# Fitting a nanobody to a methionine synthase activation domain

How do you cover a greasy surface that has charges scattered around it? That is the problem posed by this site on a Ruminococcus protein containing a vitamin B12-dependent methionine synthase activation domain. Its helices offer leucine, alanine and phenylalanine, but nearby aspartates and arginines need water or polar partners.

Target sequence: MSPSICLSPLDRSETLRYLGMTEAAADDAFLSRLDACEAKLLRHATPRYTYCILPLTRTESVLYADTLLLEGNDIRQHLEGCDRAVLMAATLGTSVDVLIDRTQKRDMTNALLMDALANTAIEQVCDKAEQRIQETMPNRYFTWRFSPGYGDFPISEQPNLLAHLNAARQVGIITTETYLMNPRKSVSAIFGCAHHPLPKRRQGCSICKMRETCAFRKKGAHCGGTT

Starting nanobody: QVQLQESGGGLVQAGGSLRLSCAASGRTSGIYLMGWYRQAPGKEREFVATIFYDGITNYADSVKGRFTISRDNAKNTVYLQMNSLKPEDTAVYYCAAIGDFREPPGGPGGLYMYWGQGTQVTVSS

This is the structural model for those sequences.
Amino acid sequence: MSPSICLSPLDRSETLRYLGMTEAAADDAFLSRLDACEAKLLRHATPRYTYCILPLTRTESVLYADTLLLEGNDIRQHLEGCDRAVLMAATLGTSVDVLIDRTQKRDMTNALLMDALANTAIEQVCDKAEQRIQETMPNRYFTWRFSPGYGDFPISEQPNLLAHLNAARQVGIITTETYLMNPRKSVSAIFGCAHHPLPKRRQGCSICKMRETCAFRKKGAHCGGTT
Amino acid sequence: QVQLQESGGGLVQAGGSLRLSCAASGRTSGIYLMGWYRQAPGKEREFVATIFYDGITNYADSVKGRFTISRDNAKNTVYLQMNSLKPEDTAVYYCAAIGDFREPPGGPGGLYMYWGQGTQVTVSS
């Protein structure tokens, strides 16, 4: 049976950042609407996660987690100094996707609010899952989550990562032919584990939650209208 | 796959008015929310106003009562009417579109933000 997570109230500031807003920009009527959407979303969420811990093997040119090839310079640098990797997948479940899709037919604004709230919710699930995993491994040091398709880490590794996790059976996460996940409010990730303190990594754009949606835009001439 | 093109910026005296436009093209059927942001020299980009597809609006406190956001859904265009301009409003103004695009595969599907190139607004005293 895969572990489950109990969701706490969702971070309002984080949710508004997914909507491109600050707290100062939202009036009381908007915030009351957001709160109502949150309550409904939380009633439909069935948060679950699964993980495994794999040994890392390095040569001059390749990095493996067990039999999983980890391609790309970004993931190799991310796991530098680690002797193991934690593979993790998490989801809010199918009912959240259904709720958002159903809401979109009647109230496009509420669907958008629920989508942003769901992003905040799945991040909370991942944070709580990481904490639980780390508690099983005392005297270990960890990097942060890194997902296929970010940086130069190929998205084509997503099905292989999920297969190592048995994610379809454990948490109901499958991939499409284009490597996207169903349910949509799901995360796949890898992070490193070491016996010793790790050098502090730059905390900037690559780990900022809004930077995942803005990172493409902060490359200068390669944002939507500028590329 | 959304392209945003701003227009309407320029130089204006304090107390004056400007109207910015932003036309969206490409895969516009996924756009739910459009808005305006601004960045003054040496400052972080800040929220100005947003408008949902159904016309619901939100404004930064610094512009309430002076700026009005509107949209023409048939033209996929959003407008920012800026009245009673102050030197503090001097900035590059960026159009943004937020929509439901399933593009990053390792994270959750959903909302992504696209930006225009920006248009300069300069308010002289």
């Amino acid at each position: 049976m895969s572990p489950s997570i109990c969701l706490s109230p969702l971070d309002r500031s984080e949710t508004l950042r997914y909507l491109g807003m600050t707290e100062a920009a939202a009036d009381d009527a908007f915030l009351s609407r957001l709160d109502a959407c949150e309550a409904k979303l939380l009633r439909h969420a069935t948060p679950r996660y699964t993980y495994c811990i794999l040994p890392l093997t390095r040569t001059e040119s390749v990095l493996y987690a067990d039999t999983l090839l980890l391609e790309g310079n970004d993931i190799r640098q991310h796991l530098e100094g680690c002797d193991r990797a934690v593979l993790m997948a998490a989801t809010l479940g199918t009912s959240v996707d259904v709720l958002i899709d159903r809401t979109q037919k009647r109230d496009m604004t509420n669907a958008l609010l629920m989508d942003a709230l769901a992003n905040t919710a799945i991040e909370q699930v991942c944070d709580k899952a990481e904490q639980r995993i780390q508690e099983t491994m005392p005297n270990r040091y960890f990097t942060w989550r890194f997902s296929p398709g970010y940086g130069d880490f190929p998205i084509s590794e997503q099905p292989n990562l999920l297969a190592h996790l048995n994610a379809a059976r454990q948490v109901g996460i499958i991939t499409t032919e284009t490597y996207l996940m169903n349910p949509r409010k799901s995360v796949s990730a890898i992070f490193g584990c070491a016996h010793h303190p790790l050098p502090k990594r730059r905390q900037g754009c690559s780990i900022c939650k809004m930077r995942e949606t803005c990172a493409f835009r902060k490359k200068g001439a390669h944002c939507g209208g500028t590329t | 796959q959304v392209q945003l093109q701003e227009s309407g910026g320029g130089l204006v005296q304090a107390g004056g008015s400007l109207r910015l436009s932003c036309a969206a093209s490409g895969r516009t059927s996924g756009i739910y929310l459009m808005g305006w942001y601004r960045q003054a020299p040496g400052k972080e980009r800040e929220f100005v106003a947003t408008i949902f597809y159904d016309g619901i609006t939100n404004y930064a406190d610094s512009v309430k009562g002076r700026f009005t956001i509107s949209r023409d859904n048939a033209k996929n265009t959003v407008y920012l009417q800026m009245n009673s301009l102050k030197p503090e409003d001097t900035a590059v103004y960026y159009c943004a579109a937020i929509g439901d695009f399933r593009e990053p595969p390792g994270g959750p599907g959903g909302l992504y933000m696209y930006w225009g190139q920006g248009t300069q607004v300069t308010v002289s005293s």

All structures and outcomes here are computed predictions, not experimental measurements. Each variant is compared with the reference, the best design so far. Numbering runs sequentially along each chain, and residues belong to the nanobody unless marked as the target's.

## 1. What do E103G and P105R do in CDR3?

Glu103 grazes target Leu180. Pro105 rests on target Gly149 and Ile155, and its backbone hydrogen-bonds to target Gln158.

Result: The variant is a poorer predicted binder, with no reliable pose. Removing proline and adding glycine may loosen the loop too much.

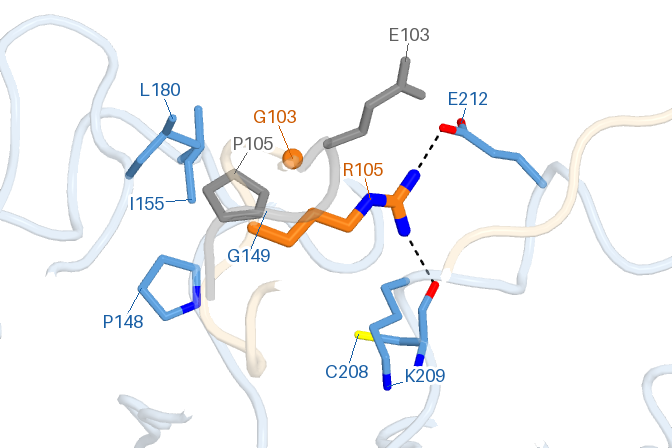
P105R and E103G near target Gly149, Ile155 and Leu180, with old side chains gray, new ones orange and target residues blue. Only one of the repeated predictions is pictured each time, with dashes for its possible hydrogen bonds; the text goes by what most predictions agree on, which may be fewer bonds.

## 2. Does the isomer matter in I56L?

Ile56, in CDR2, sits against target Thr109.

Result: Leucine is superior by the score and enters the reference. It contacts target Phe30 instead, perhaps because branching farther from the backbone helps it reach the ring.

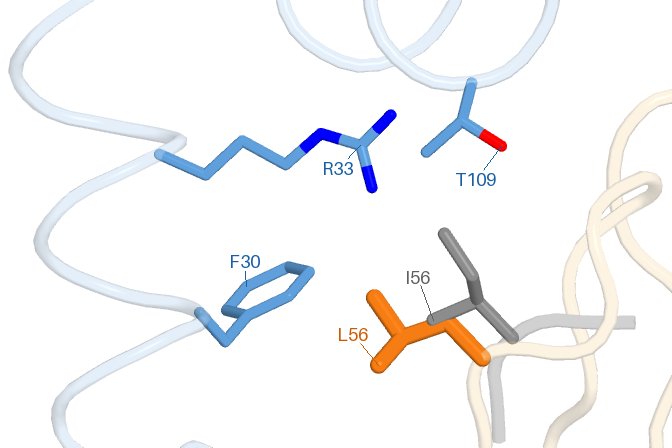
I56L with target Phe30, Arg33 and Thr109.

## 3. How do G30H, Y53Q and M113L fare together?

Gly30 in CDR1 has no steady partner. Tyr53 in CDR2 lies against target Met108, and Met113 in CDR3 against target Phe216.

Result: The trio is inferior by the score and is dropped. In a shifted pose, His30 and Gln53 only brush the target, and Leu113 has no lasting contact. Lost nonpolar packing is a plausible cause.

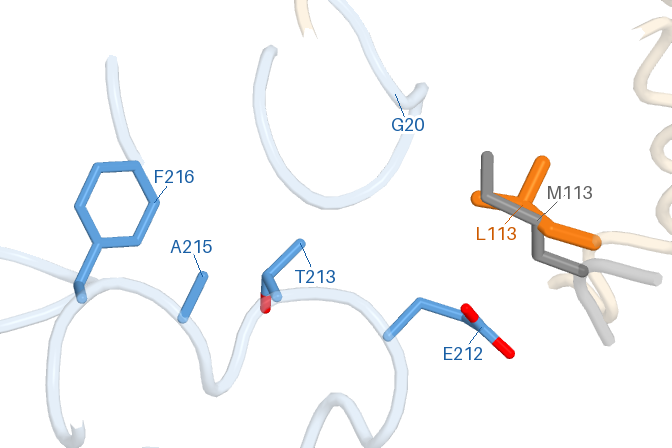
M113L with target Gly20, Ala215 and Phe216.

## 4. What follows from N58L and M113F?

Asn58 in CDR2 touches target Met21 and Ala25, while Met113 meets target Phe216.

Result: This better predicted binder becomes the reference. Leu58 contacts target Met21 and Phe30, and Phe113 contacts target Gly20 and Ala215. Both plausibly suit these nonpolar surfaces, though their contributions cannot be separated here.

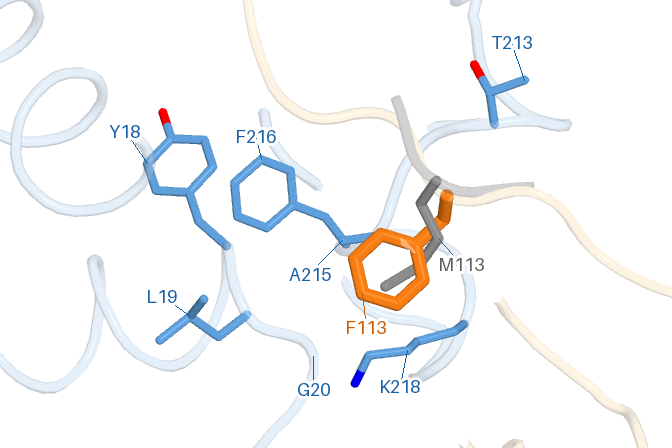
M113F with target Leu19, Gly20, Ala215 and Phe216.

## 5. What about positive charge from D54K and F113R?

Asp54 in CDR2 forms a salt bridge with target Arg33 and a hydrogen bond with target Thr109, but lies near the like-charged target Asp107. Phe113 covers target Gly20 and Ala215.

Result: The pair is far inferior by the score and yields no dependable pose. Either charge could be responsible.

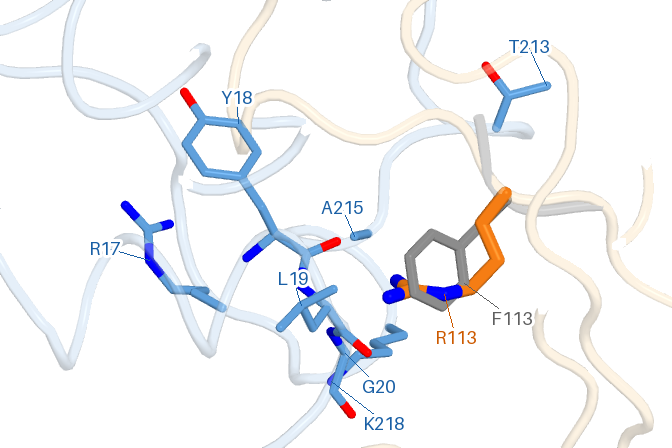
F113R, laid onto the earlier design's pose, near target Arg17, Gly20 and Ala215.

## 6. What does D54K do alone?

This swap reverses the charge near target Arg33, Asp107 and Thr109 while leaving Phe113 in place.

Result: Predicted binding is far poorer, and Asp54 stays. No reliable pose emerges. The bonds to target Arg33 and Thr109 probably outweigh any repulsion from target Asp107, and lysine may itself repel the arginine.

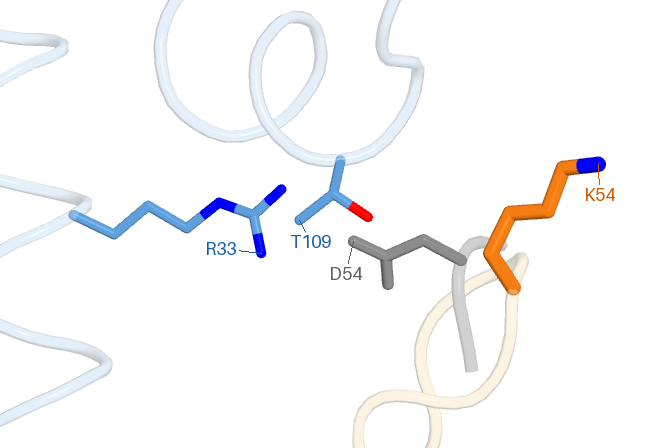
D54K with target Arg33 and Thr109.

## 7. How does F113V compare?

A small, branched side chain replaces the ring lying on target Gly20 and Ala215.

Result: Valine is inferior by the score, so Phe113 remains. Val113 merely skims target Thr213, suggesting that this position needs reach as well as hydrophobicity.

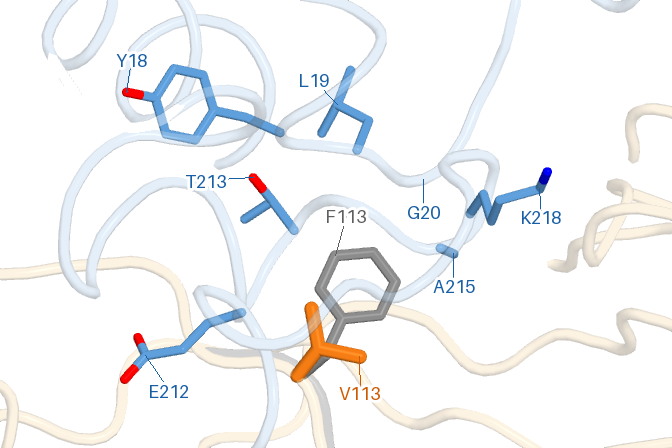
F113V with target Gly20, Thr213 and Ala215.

## 8. What happens with F52L and I98F?

Phe52 in CDR2 nestles among target Phe30, Thr109 and Leu112. Ile98 in CDR3 touches target Leu19.

Result: A far poorer predicted binder emerges, with no trustworthy pose. Leucine may leave a gap, or the new ring may crowd its neighbours.

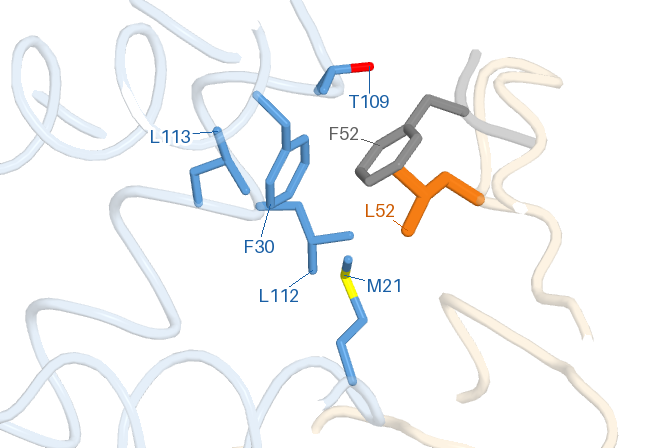
F52L with target Phe30, Thr109 and Leu112.

## 9. Where do L56K and P108Y lead?

Leu56 leans on target Phe30, and Pro108 in CDR3 on target Ile122, Lys185 and Val187.

Result: The variant is about level by the score, and the reference stands. Lys56 forms a salt bridge with target Asp27, and Tyr108 retains target Ile122 and Val187. CDR3 loses backbone hydrogen bonds to target Arg184 and Ser188, so gains and losses may cancel.

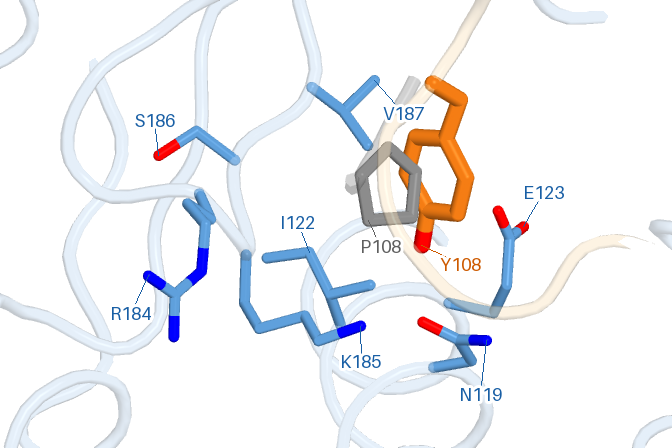
P108Y with target Ile122, Lys185 and Val187.

## 10. How does CDR3 respond to G106I, G107L and G110R?

Gly106 makes backbone hydrogen bonds with target Pro148 and Ser188. The other two glycines make only glancing contact.

Result: Superior by the score, all three swaps carry forward. The pose shifts, with Ile106 grazing target Leu180, Leu107 against target Gly149 and Tyr150, and Arg110 against target Glu212. Added surface or a stiffer loop could explain the gain.

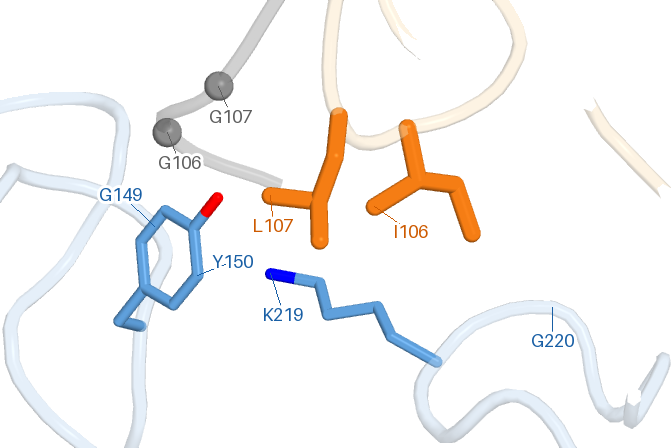
G106I and G107L near target Gly149 and Tyr150, with the old binder laid onto the new pose.

## 11. What is the effect of L58H and R102Q?

Leu58 contacts target Met21 and Phe30. Arg102 in CDR3 now lies along target Gln104.

Result: This is a far poorer predicted binder. The pose moves and Gln102 finds no steady partner, while His58 keeps the same neighbours. Losing arginine's reach, or putting a polar ring on a greasy patch, may be the cost.

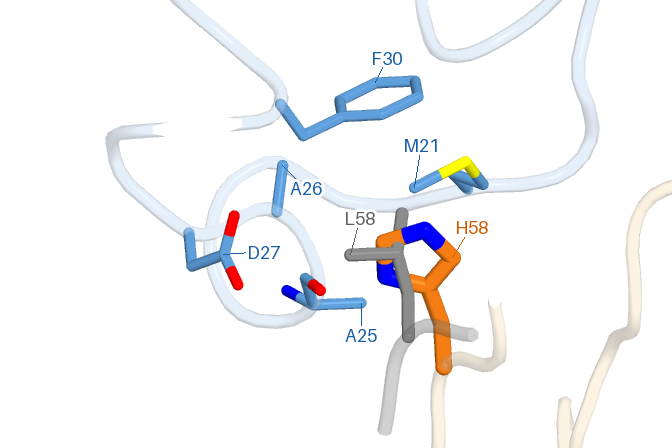
L58H with target Met21 and Phe30.

## 12. What comes of L56T and L111I?

Leu56 touches target Phe30. Leu111 in CDR3 contacts target Tyr18, Leu112 and Ala116.

Result: The pair is superior by the score and joins the reference. Thr56 hydrogen-bonds to target Arg33, and Ile111 retains target Tyr18 and Ala116. Position 56 seems able to use either polar or nonpolar partners, though neither swap is tested alone.

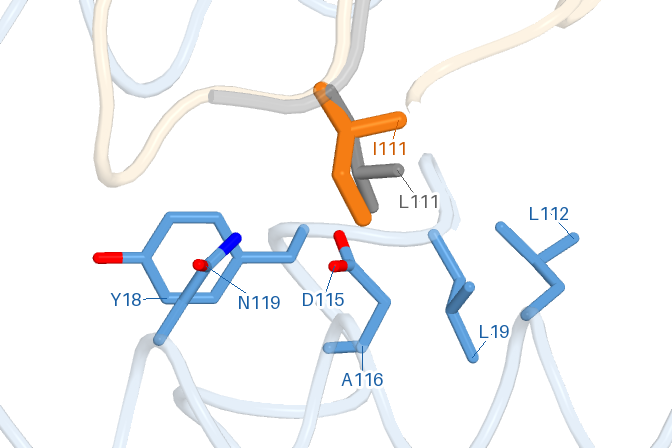
L111I with target Tyr18, Leu112 and Ala116.

## 13. How do Y32M, L58F and R110H play out?

Tyr32 in CDR1 hydrogen-bonds to target Gln104, and Leu58 meets target Met21 and Phe30. Arg110 now hydrogen-bonds to target Tyr150 and touches target Cys223.

Result: They make a poorer predicted binder. Phe58 adds target Ala26, and His110 keeps the hydrogen bond but loses target Cys223. Met32 preserves packing without tyrosine's hydrogen bond, one possible reason for the decline.

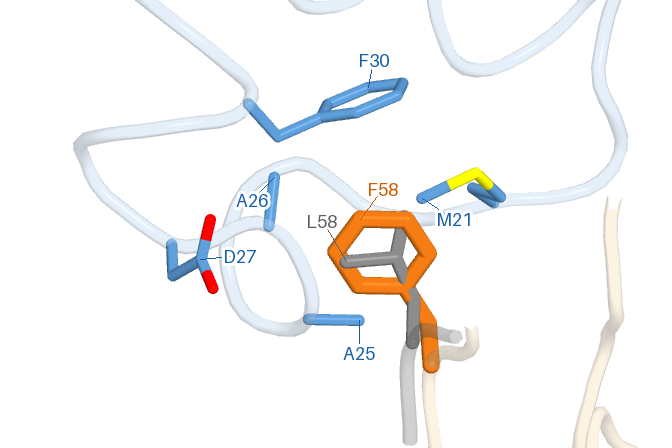
L58F with target Met21, Ala26 and Phe30.

## 14. What does S29D do in CDR1?

Ser29 lightly brushes target Met108.

Result: Predicted binding is essentially unchanged, and the swap is not kept. Asp29 has no steady contact, so its charge probably stays in water.

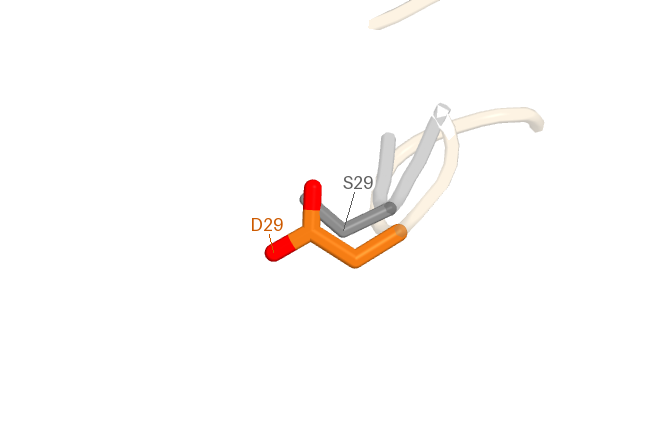
S29D, with no target residue close enough to draw.

## 15. How are L33V and F101Y received?

Leu33 in CDR1 touches target Leu112. Phe101 in CDR3 sits among target Ile100, Ala111, Leu112 and Asp115.

Result: By the score, the variant is far inferior. Val33 keeps its partner, but the pose shifts and Tyr101 disengages. Burying a hydroxyl there may be costly, although the smaller valine could contribute.

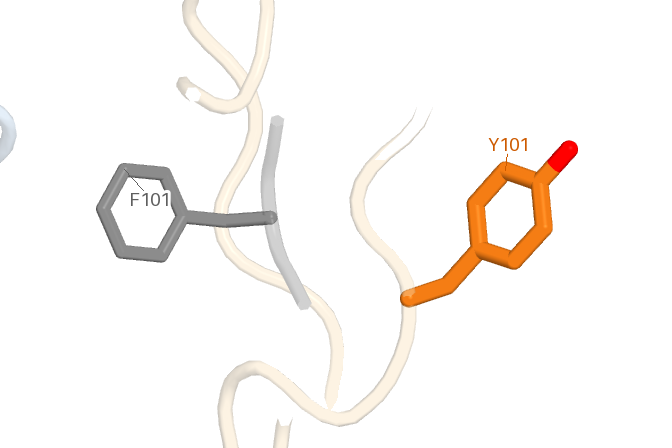
F101Y, with the old binder laid onto the new pose and no target residue close enough to draw.

## 16. What do F113M and Y114F change?

Phe113 now rests on target Leu19 and Gly20. Its CDR3 neighbour Tyr114 has no stable contact.

Result: The pair gives a far poorer predicted binder. In an altered pose, Met113 keeps only target Gly20, Phe114 meets target Thr213, and Phe47 and Phe52 lose target Met21. The ring at 113 may help set the nanobody's orientation.

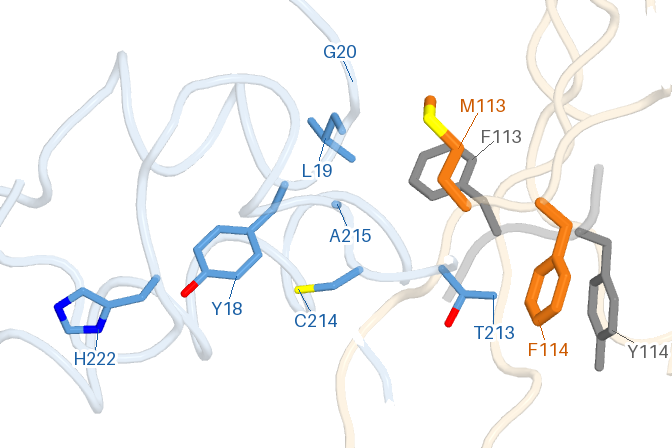
F113M and Y114F with target Leu19, Gly20 and Thr213.

## What this target wants

The best design is variant 12, a far better predicted binder than the start, with a confidently modelled interface. It carries I56T, N58L, G106I, G107L, G110R, L111I and M113F.

Final sequence: QVQLQESGGGLVQAGGSLRLSCAASGRTSGIYLMGWYRQAPGKEREFVATIFYDGTTLYADSVKGRFTISRDNAKNTVYLQMNSLKPEDTAVYYCAAIGDFREPPILPGRIYFYWGQGTQVTVSS

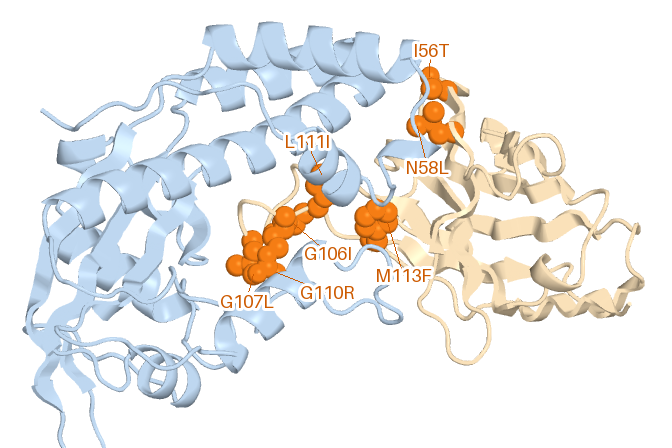
The final complex, with the target pale blue, the binder pale orange and side chains that differ from the start as orange spheres.

The predictions favor broad nonpolar coverage. Phe52 and Leu58 cover target Met21 and Phe30, while Leu33, Ile98 and Phe101 gather around target Leu112. Ile111 and a large ring at 113 line the target's Tyr18 to Gly20 stretch, with framework Tyr37 and Phe47 extending the interface.

Around this core, they favor matched polar groups: Asp54 and Thr56 for target Arg33, Tyr32 for target Gln104, Arg102 for target Asp101 and Arg110 for target Tyr150. Position 56 accepts varied chemistry.

Single swaps argue against lysine at 54 and valine at 113. With less certainty, combined swaps argue against removing the rings at 32, 52 and 53, or making Leu58 or Phe101 more polar.